The target is a SAV-6107-like HEPN domain-containing protein from Tessaracoccus, possibly just one domain of it: MATTDPTPRPADRYVHAHRQAEQVALKVISASPRRFRGRHDVWELLGLVAPELGEWASFFGYLSTRVEVAAAGEHAIISAREADDLARDLERFCVDAARRVRRVGERGAS

The starting binder is an antibody Fv: VH: QVQLKESGPDLVQPSQTLSLTCTVSGFSLTDYNVHWVRQPPGKGLEWVGTLYYVGKPLYNSALKSRLSISRDTSKNQVFLKLSSLETEDTAMYYCTRSERILGTESAMDYWGQGTSVTVSS VL: DIQMTQTTSSLSASLGDRVTFSCRASQDIYELFNWYQQKPDGTVKLLIFYTDNLESGVPSRFSGSGSGTDYSLTIANLEQEDFATYFCQQSLSGIWTFGSGTKLEIK

The site is mostly helical. One stretch, from P51 to Y62, mixes acidic E52 and E55 with aromatic W56, F59 and Y62. Another, from R81 to R107, is rich in arginines and aspartates. Binder residues are marked VH or VL, unmarked residues are the target's, and numbering is sequential along each chain. Every structure and outcome here is computed, not measured in a lab.

VH I101, in CDR-H3, rests against E55, W56 and F59. Would VH I101L change predicted binding? Yes, it strengthens, and this becomes the current lead. The leucine contacts R92 instead. Moving the side chain's branch point may help the loop settle, though the contacts alone don't explain the gain.

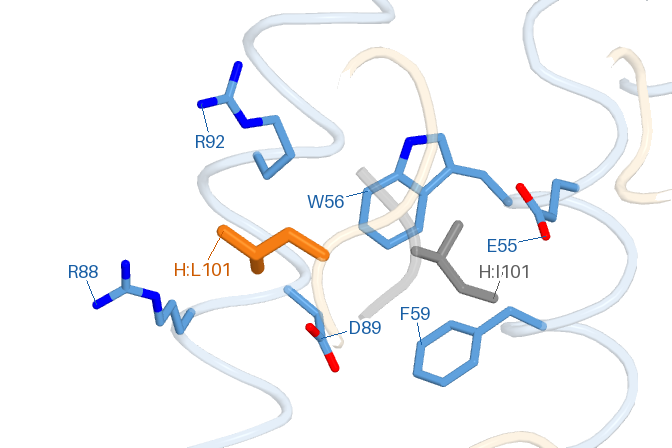
VH I101L near E55, W56, F59 and R92, with the old side chain gray, the new one orange and target residues blue. Only one of the repeated predictions is pictured each time, with dashes for its possible hydrogen bonds; the text goes by what most predictions agree on, which may be fewer bonds.

VH V54, in CDR-H2, touches F59, Y62 and L63, while VH E105 forms a salt bridge with R92. Does VH V54L/E105I make a stronger or weaker binder? Much weaker, the model predicts, with no reliable placement on the target. Crowding or the missing charge pair could be responsible.

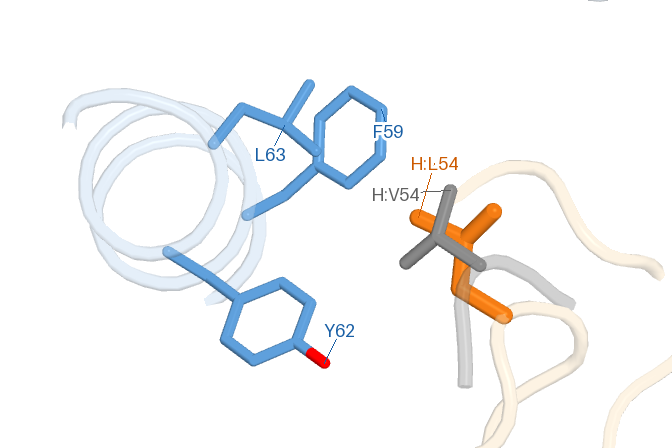
VH V54L beside F59, Y62 and L63.

VH K56 lies against Y62. Would VH K56E be worth keeping? No, predicted binding falls sharply. The glutamate still reaches Y62, but a negative charge probably suits this aromatic patch poorly.

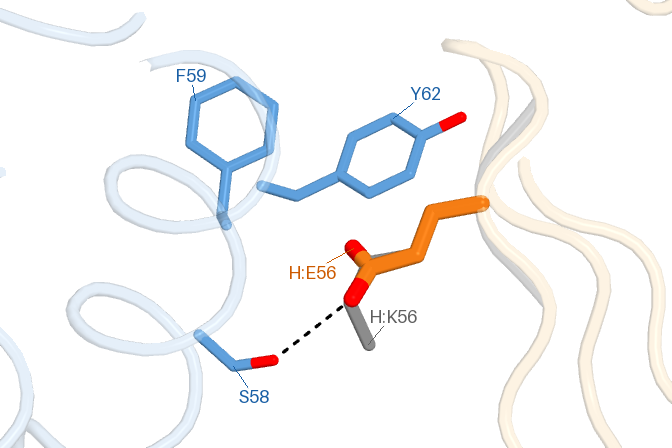
VH K56E with S58, F59 and Y62.

VH S106 hydrogen-bonds to E55. Does VH S106I reduce affinity? Yes, predicted affinity drops steeply, and the binding mode becomes uncertain. Isoleucine likely hurts by putting nonpolar bulk where a hydroxyl met the carboxylate.

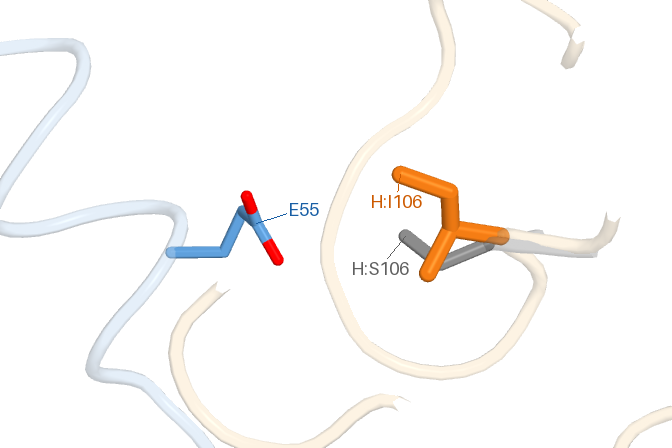
VH S106I next to E55.

VH R100 forms a salt bridge with D89 and hydrogen-bonds to the backbone of D85, with R88 close by. Is VH R100D beneficial, detrimental or neutral? Highly detrimental in the prediction, which yields no convincing complex. An aspartate facing two aspartates presumably turns attraction into repulsion.

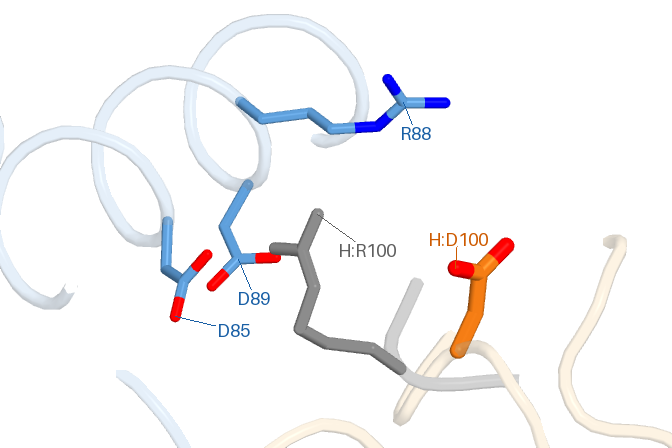
VH R100D, overlaid on the earlier pose, with D85, R88 and D89.

VL G94, in CDR-L3, just grazes E55. Which way does VL G94A shift predicted affinity? Far downward. Alanine makes the same faint contact, but the bond from VH S106 to E55 disappears. This spot may need glycine's small size or backbone freedom.

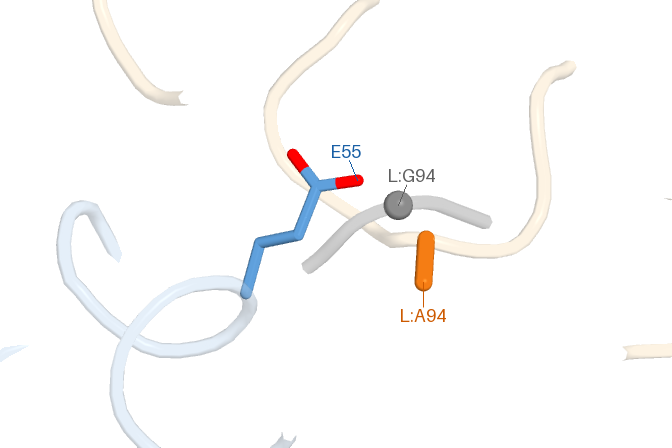
VL G94A near E55.

VL L92 sits against the target loop at P51 and E52. Would VL L92Y bind any differently from the current lead? Yes, far more weakly by prediction, with no dependable pose. The ring may be too large for the space.

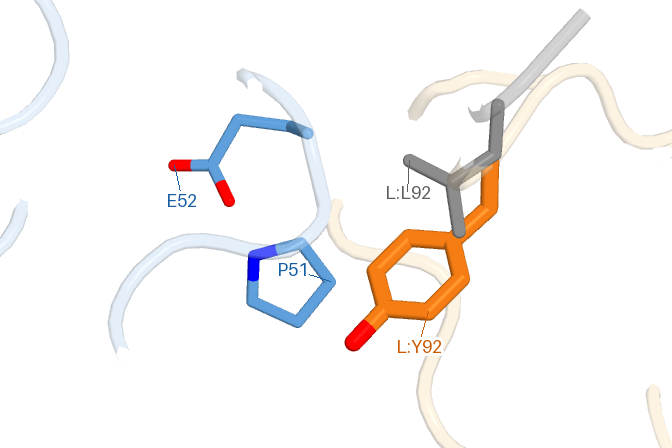
VL L92Y beside P51 and E52.

VH T30, in CDR-H1, now only brushes R81 and D85. Is the binder stronger or weaker with VH T30S? Neither: predicted binding is comparable, so the lead stands. Serine holds no steady contact, while VH T104 gains a hydrogen bond to R92. The threonine's methyl seems dispensable.

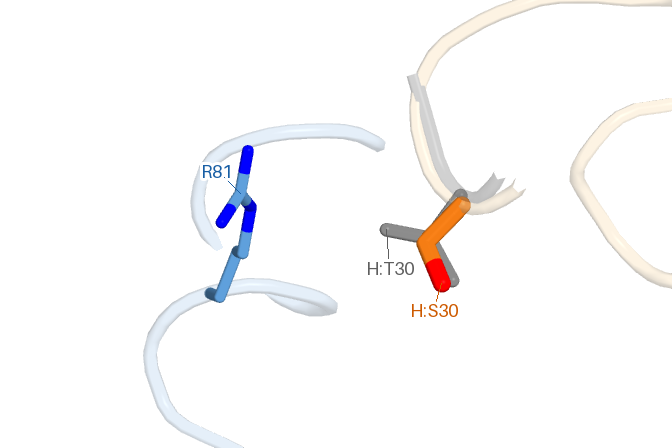
VH T30S near R81.

VH Y52 lies against E55 and hydrogen-bonds to it, and VL L32 touches E52. Is VH Y52F/L32E worth adopting, with the second replacement in VL? No, modelled binding declines severely and the pose is left in doubt. One replacement removes a hydrogen-bonding hydroxyl and the other sets acid beside acid, so either could be the cause.

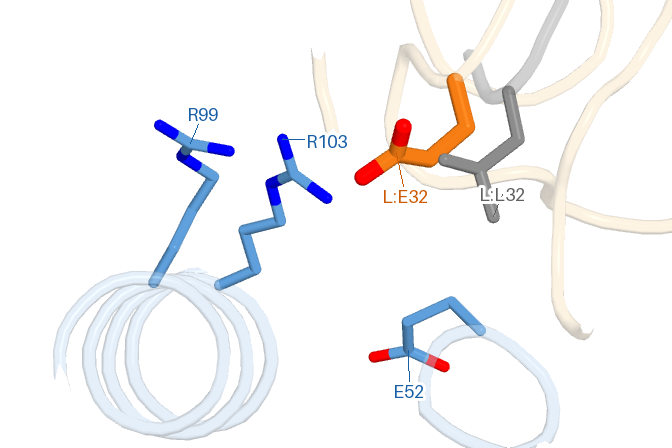
VL L32E with E52, R99 and R103.

Back at VH T30, with its light touch on R81 and D85, does VH T30D reduce affinity? No, predicted affinity holds steady, and the lead is unchanged. Aspartate stays just as peripheral, suggesting a tolerant edge position.

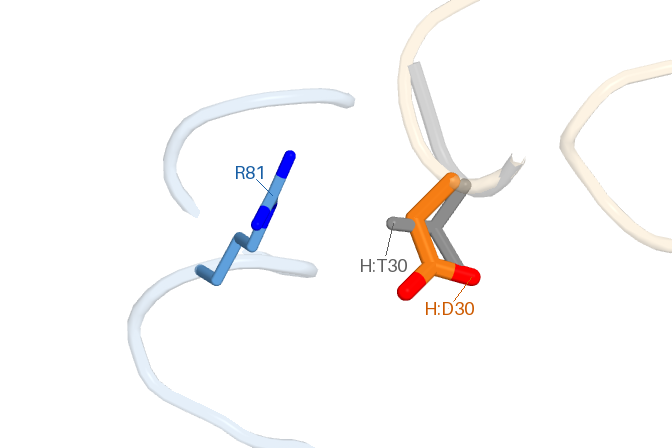
VH T30D near R81.

VH G103, in CDR-H3, skims E55, W56 and D96. Does VH G103L help, hurt or do neither? It helps predicted binding and becomes the current lead. Leucine meets E52 and D96, and its backbone hydrogen-bonds to D96. VH L101 returns from R92 to E55, W56 and F59, while VH V54 loses L63 and VH L102 loses E55. The new side chain probably fills space that glycine left empty.

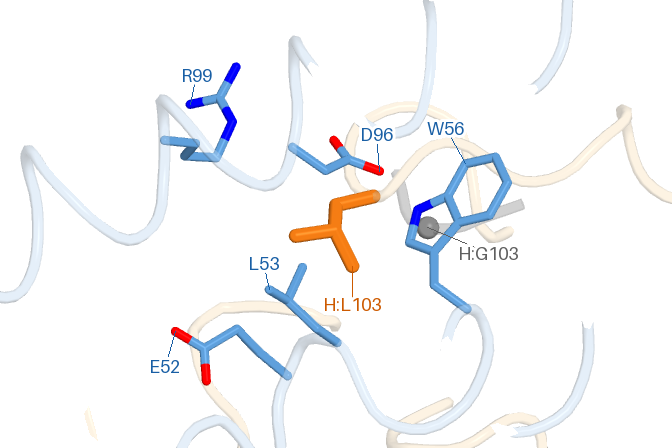
VH G103L among E52, L53, W56, D96 and R99.

VH R100 now forms salt bridges with D85 and D89, and VH L103 contacts E52 and D96. Where does VH R100H/L103Y take predicted affinity? Sharply down. Histidine hydrogen-bonds to R88 and tyrosine leans on W56, but both salt bridges and the backbone bond to D96 are gone. Those losses are plausible causes, though this round cannot separate them.

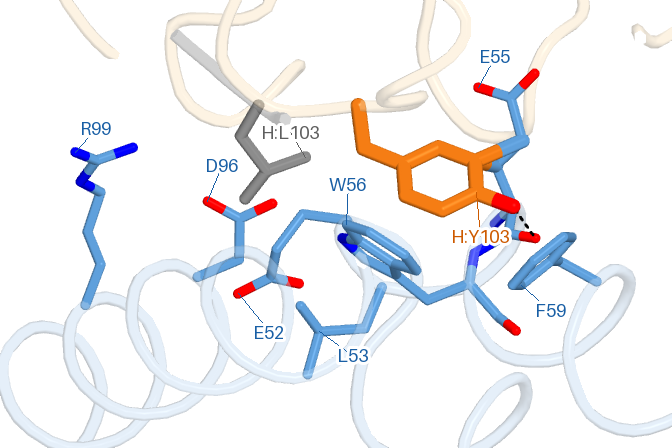
VH L103Y with E52, W56, D96 and R99.

VL Y50, in CDR-L2, lies against R99, and VL L92 against E52. Would VL Y50D/L92F alter binding? Yes, it is predicted to be much weaker, without a well-defined complex. A second aromatic at VL 92 fits the idea of crowding, but losing the tyrosine could matter too.

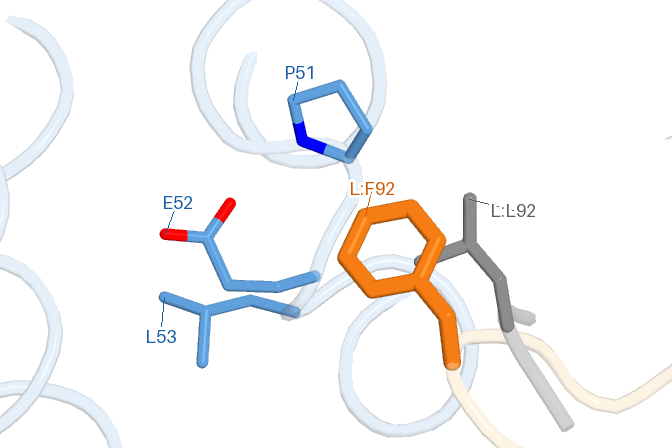
VL L92F, overlaid on the earlier pose, beside P51, E52 and L53.

VH K56 still touches Y62, while VH E105 no longer has a steady partner. Does VH K56F/E105R give a stronger or weaker binder? Stronger, by prediction, and both replacements enter the current lead. Phenylalanine contacts both F59 and Y62, whereas the arginine makes no lasting contact. VH R100 gains R92 and VH L103 trades E52 for L53, while VH L101 leaves F59 and VL Y50 leaves R99. Aromatic packing is an appealing explanation, but neither replacement is tested alone.

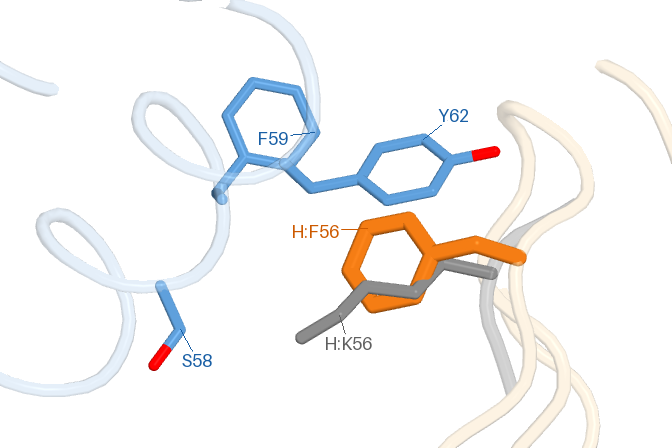
VH K56F with S58, F59 and Y62.

VL G94 remains at the fringe of E55. Would VL G94D be worth keeping? No, predicted binding is far poorer, even though aspartate presses against E55 and hydrogen-bonds to S58. VL Y30 loses P51 as contacts shift elsewhere. As with alanine, a side chain here seems disruptive, and this one may also repel E55.

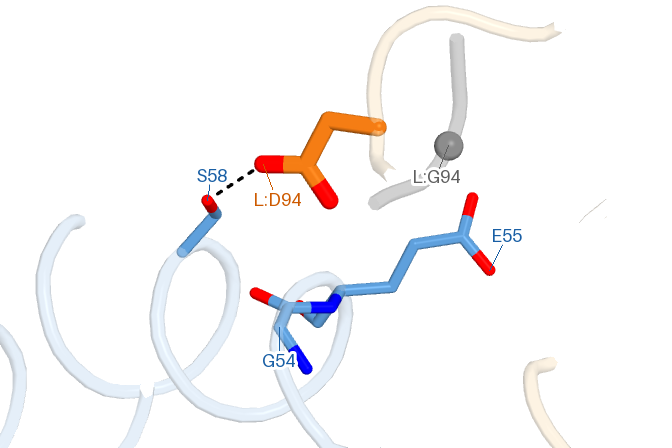
VL G94D near G54, E55 and S58.

VH Y53 touches F59, D85 and D89, hydrogen-bonding to the last. Does VH Y53T reduce affinity? No, predicted affinity stays about level, and the lead keeps its tyrosine. Threonine makes no steady contact, and the structure doesn't explain why that costs so little.

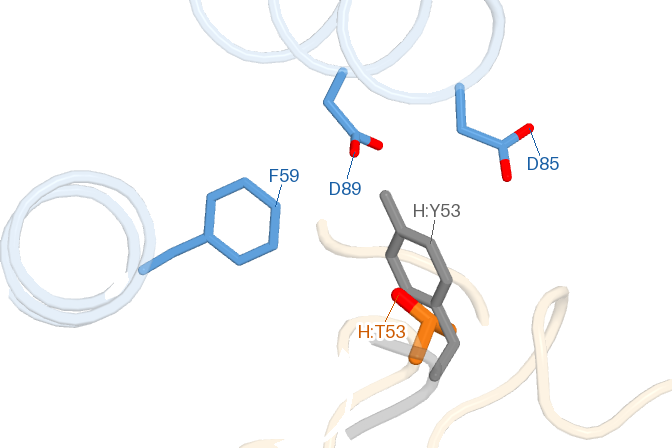
VH Y53T with F59, D85 and D89.

VH L101 contacts E55 and W56, with a backbone hydrogen bond to R92, and VL Y30 touches P51, E52 and R103. Is pairing VH L101F with VL Y30M beneficial, detrimental or neutral? Strongly detrimental, the model predicts. Phenylalanine adds F59 but loses the backbone bond, and methionine gives up P51. VH R100 and VH L102 also stop packing against R92. CDR-H3 may be displaced, though either replacement could drive the decline.

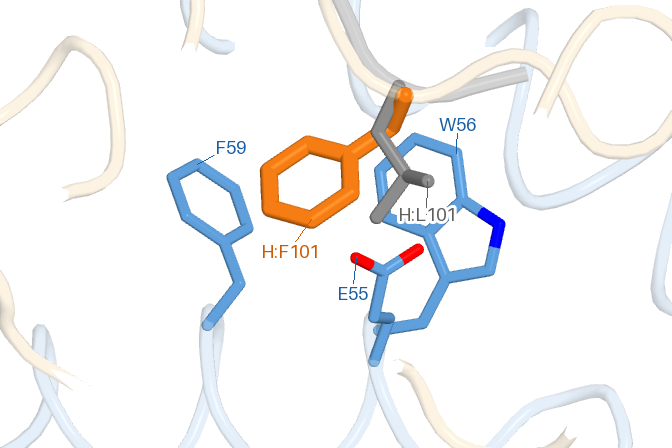
VH L101F beside E55, W56 and F59.

VL E31 only just reaches R103, and VL S93 grazes P51, G54 and E55. Which way does VL E31D/S93N move predicted affinity? Neither way to speak of, so the pair is not carried forward. Aspartate forms a salt bridge with R103, asparagine stays marginal, and VH L103 loses L53. An exposed charge pair may add little because it competes with water.

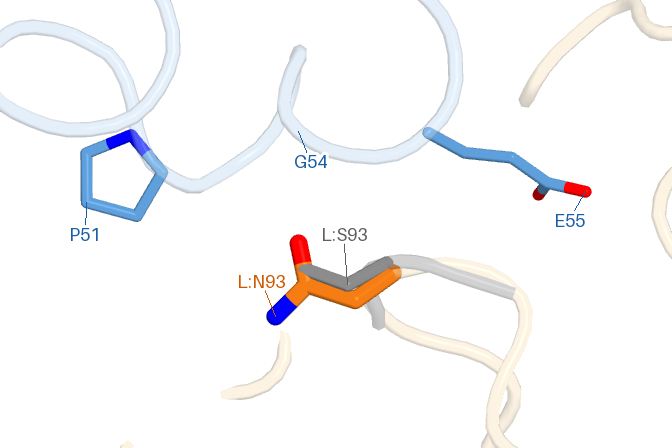
VL S93N near P51, G54 and E55.

The best design overall carries VH I101L/K56F/G103L/E105R and an unchanged VL. It has a confidently modelled interface and is predicted to bind far better than the start: VH: QVQLKESGPDLVQPSQTLSLTCTVSGFSLTDYNVHWVRQPPGKGLEWVGTLYYVGFPLYNSALKSRLSISRDTSKNQVFLKLSSLETEDTAMYYCTRSERLLLTRSAMDYWGQGTSVTVSS VL: DIQMTQTTSSLSASLGDRVTFSCRASQDIYELFNWYQQKPDGTVKLLIFYTDNLESGVPSRFSGSGSGTDYSLTIANLEQEDFATYFCQQSLSGIWTFGSGTKLEIK

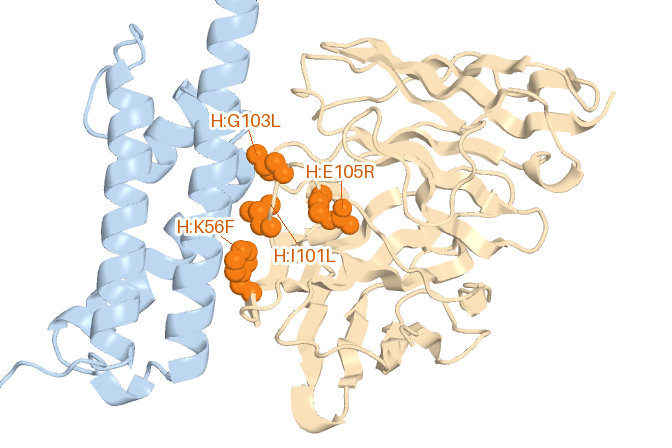
The final complex, with the target pale blue, the binder pale orange and side chains that differ from the start as orange spheres.

So what does this target want? The predictions favor a CDR-H3 with leucines at VH 101 and VH 103, covering L53, E55 and W56 while their backbones bond to R92 and D96. They favor arginine at VH 100, facing D85 and D89, and a small hydrogen-bond donor at VH 106 for E55. Against F59 and Y62, the best design uses valine at VH 54 and phenylalanine at VH 56. On the light chain, leucine at VL 92 and glycine at VL 94 look worth preserving. So do the tyrosines at VH 52 and VL 30, although they are only changed alongside other residues.

The predictions disfavor acids at VH 56 and VH 100, nonpolar bulk at VH 106, aromatic rings at VL 92 and added side chains at VL 94. VH 30, VH 53, VL 31 and VL 93 appear more forgiving, at least of the replacements tried.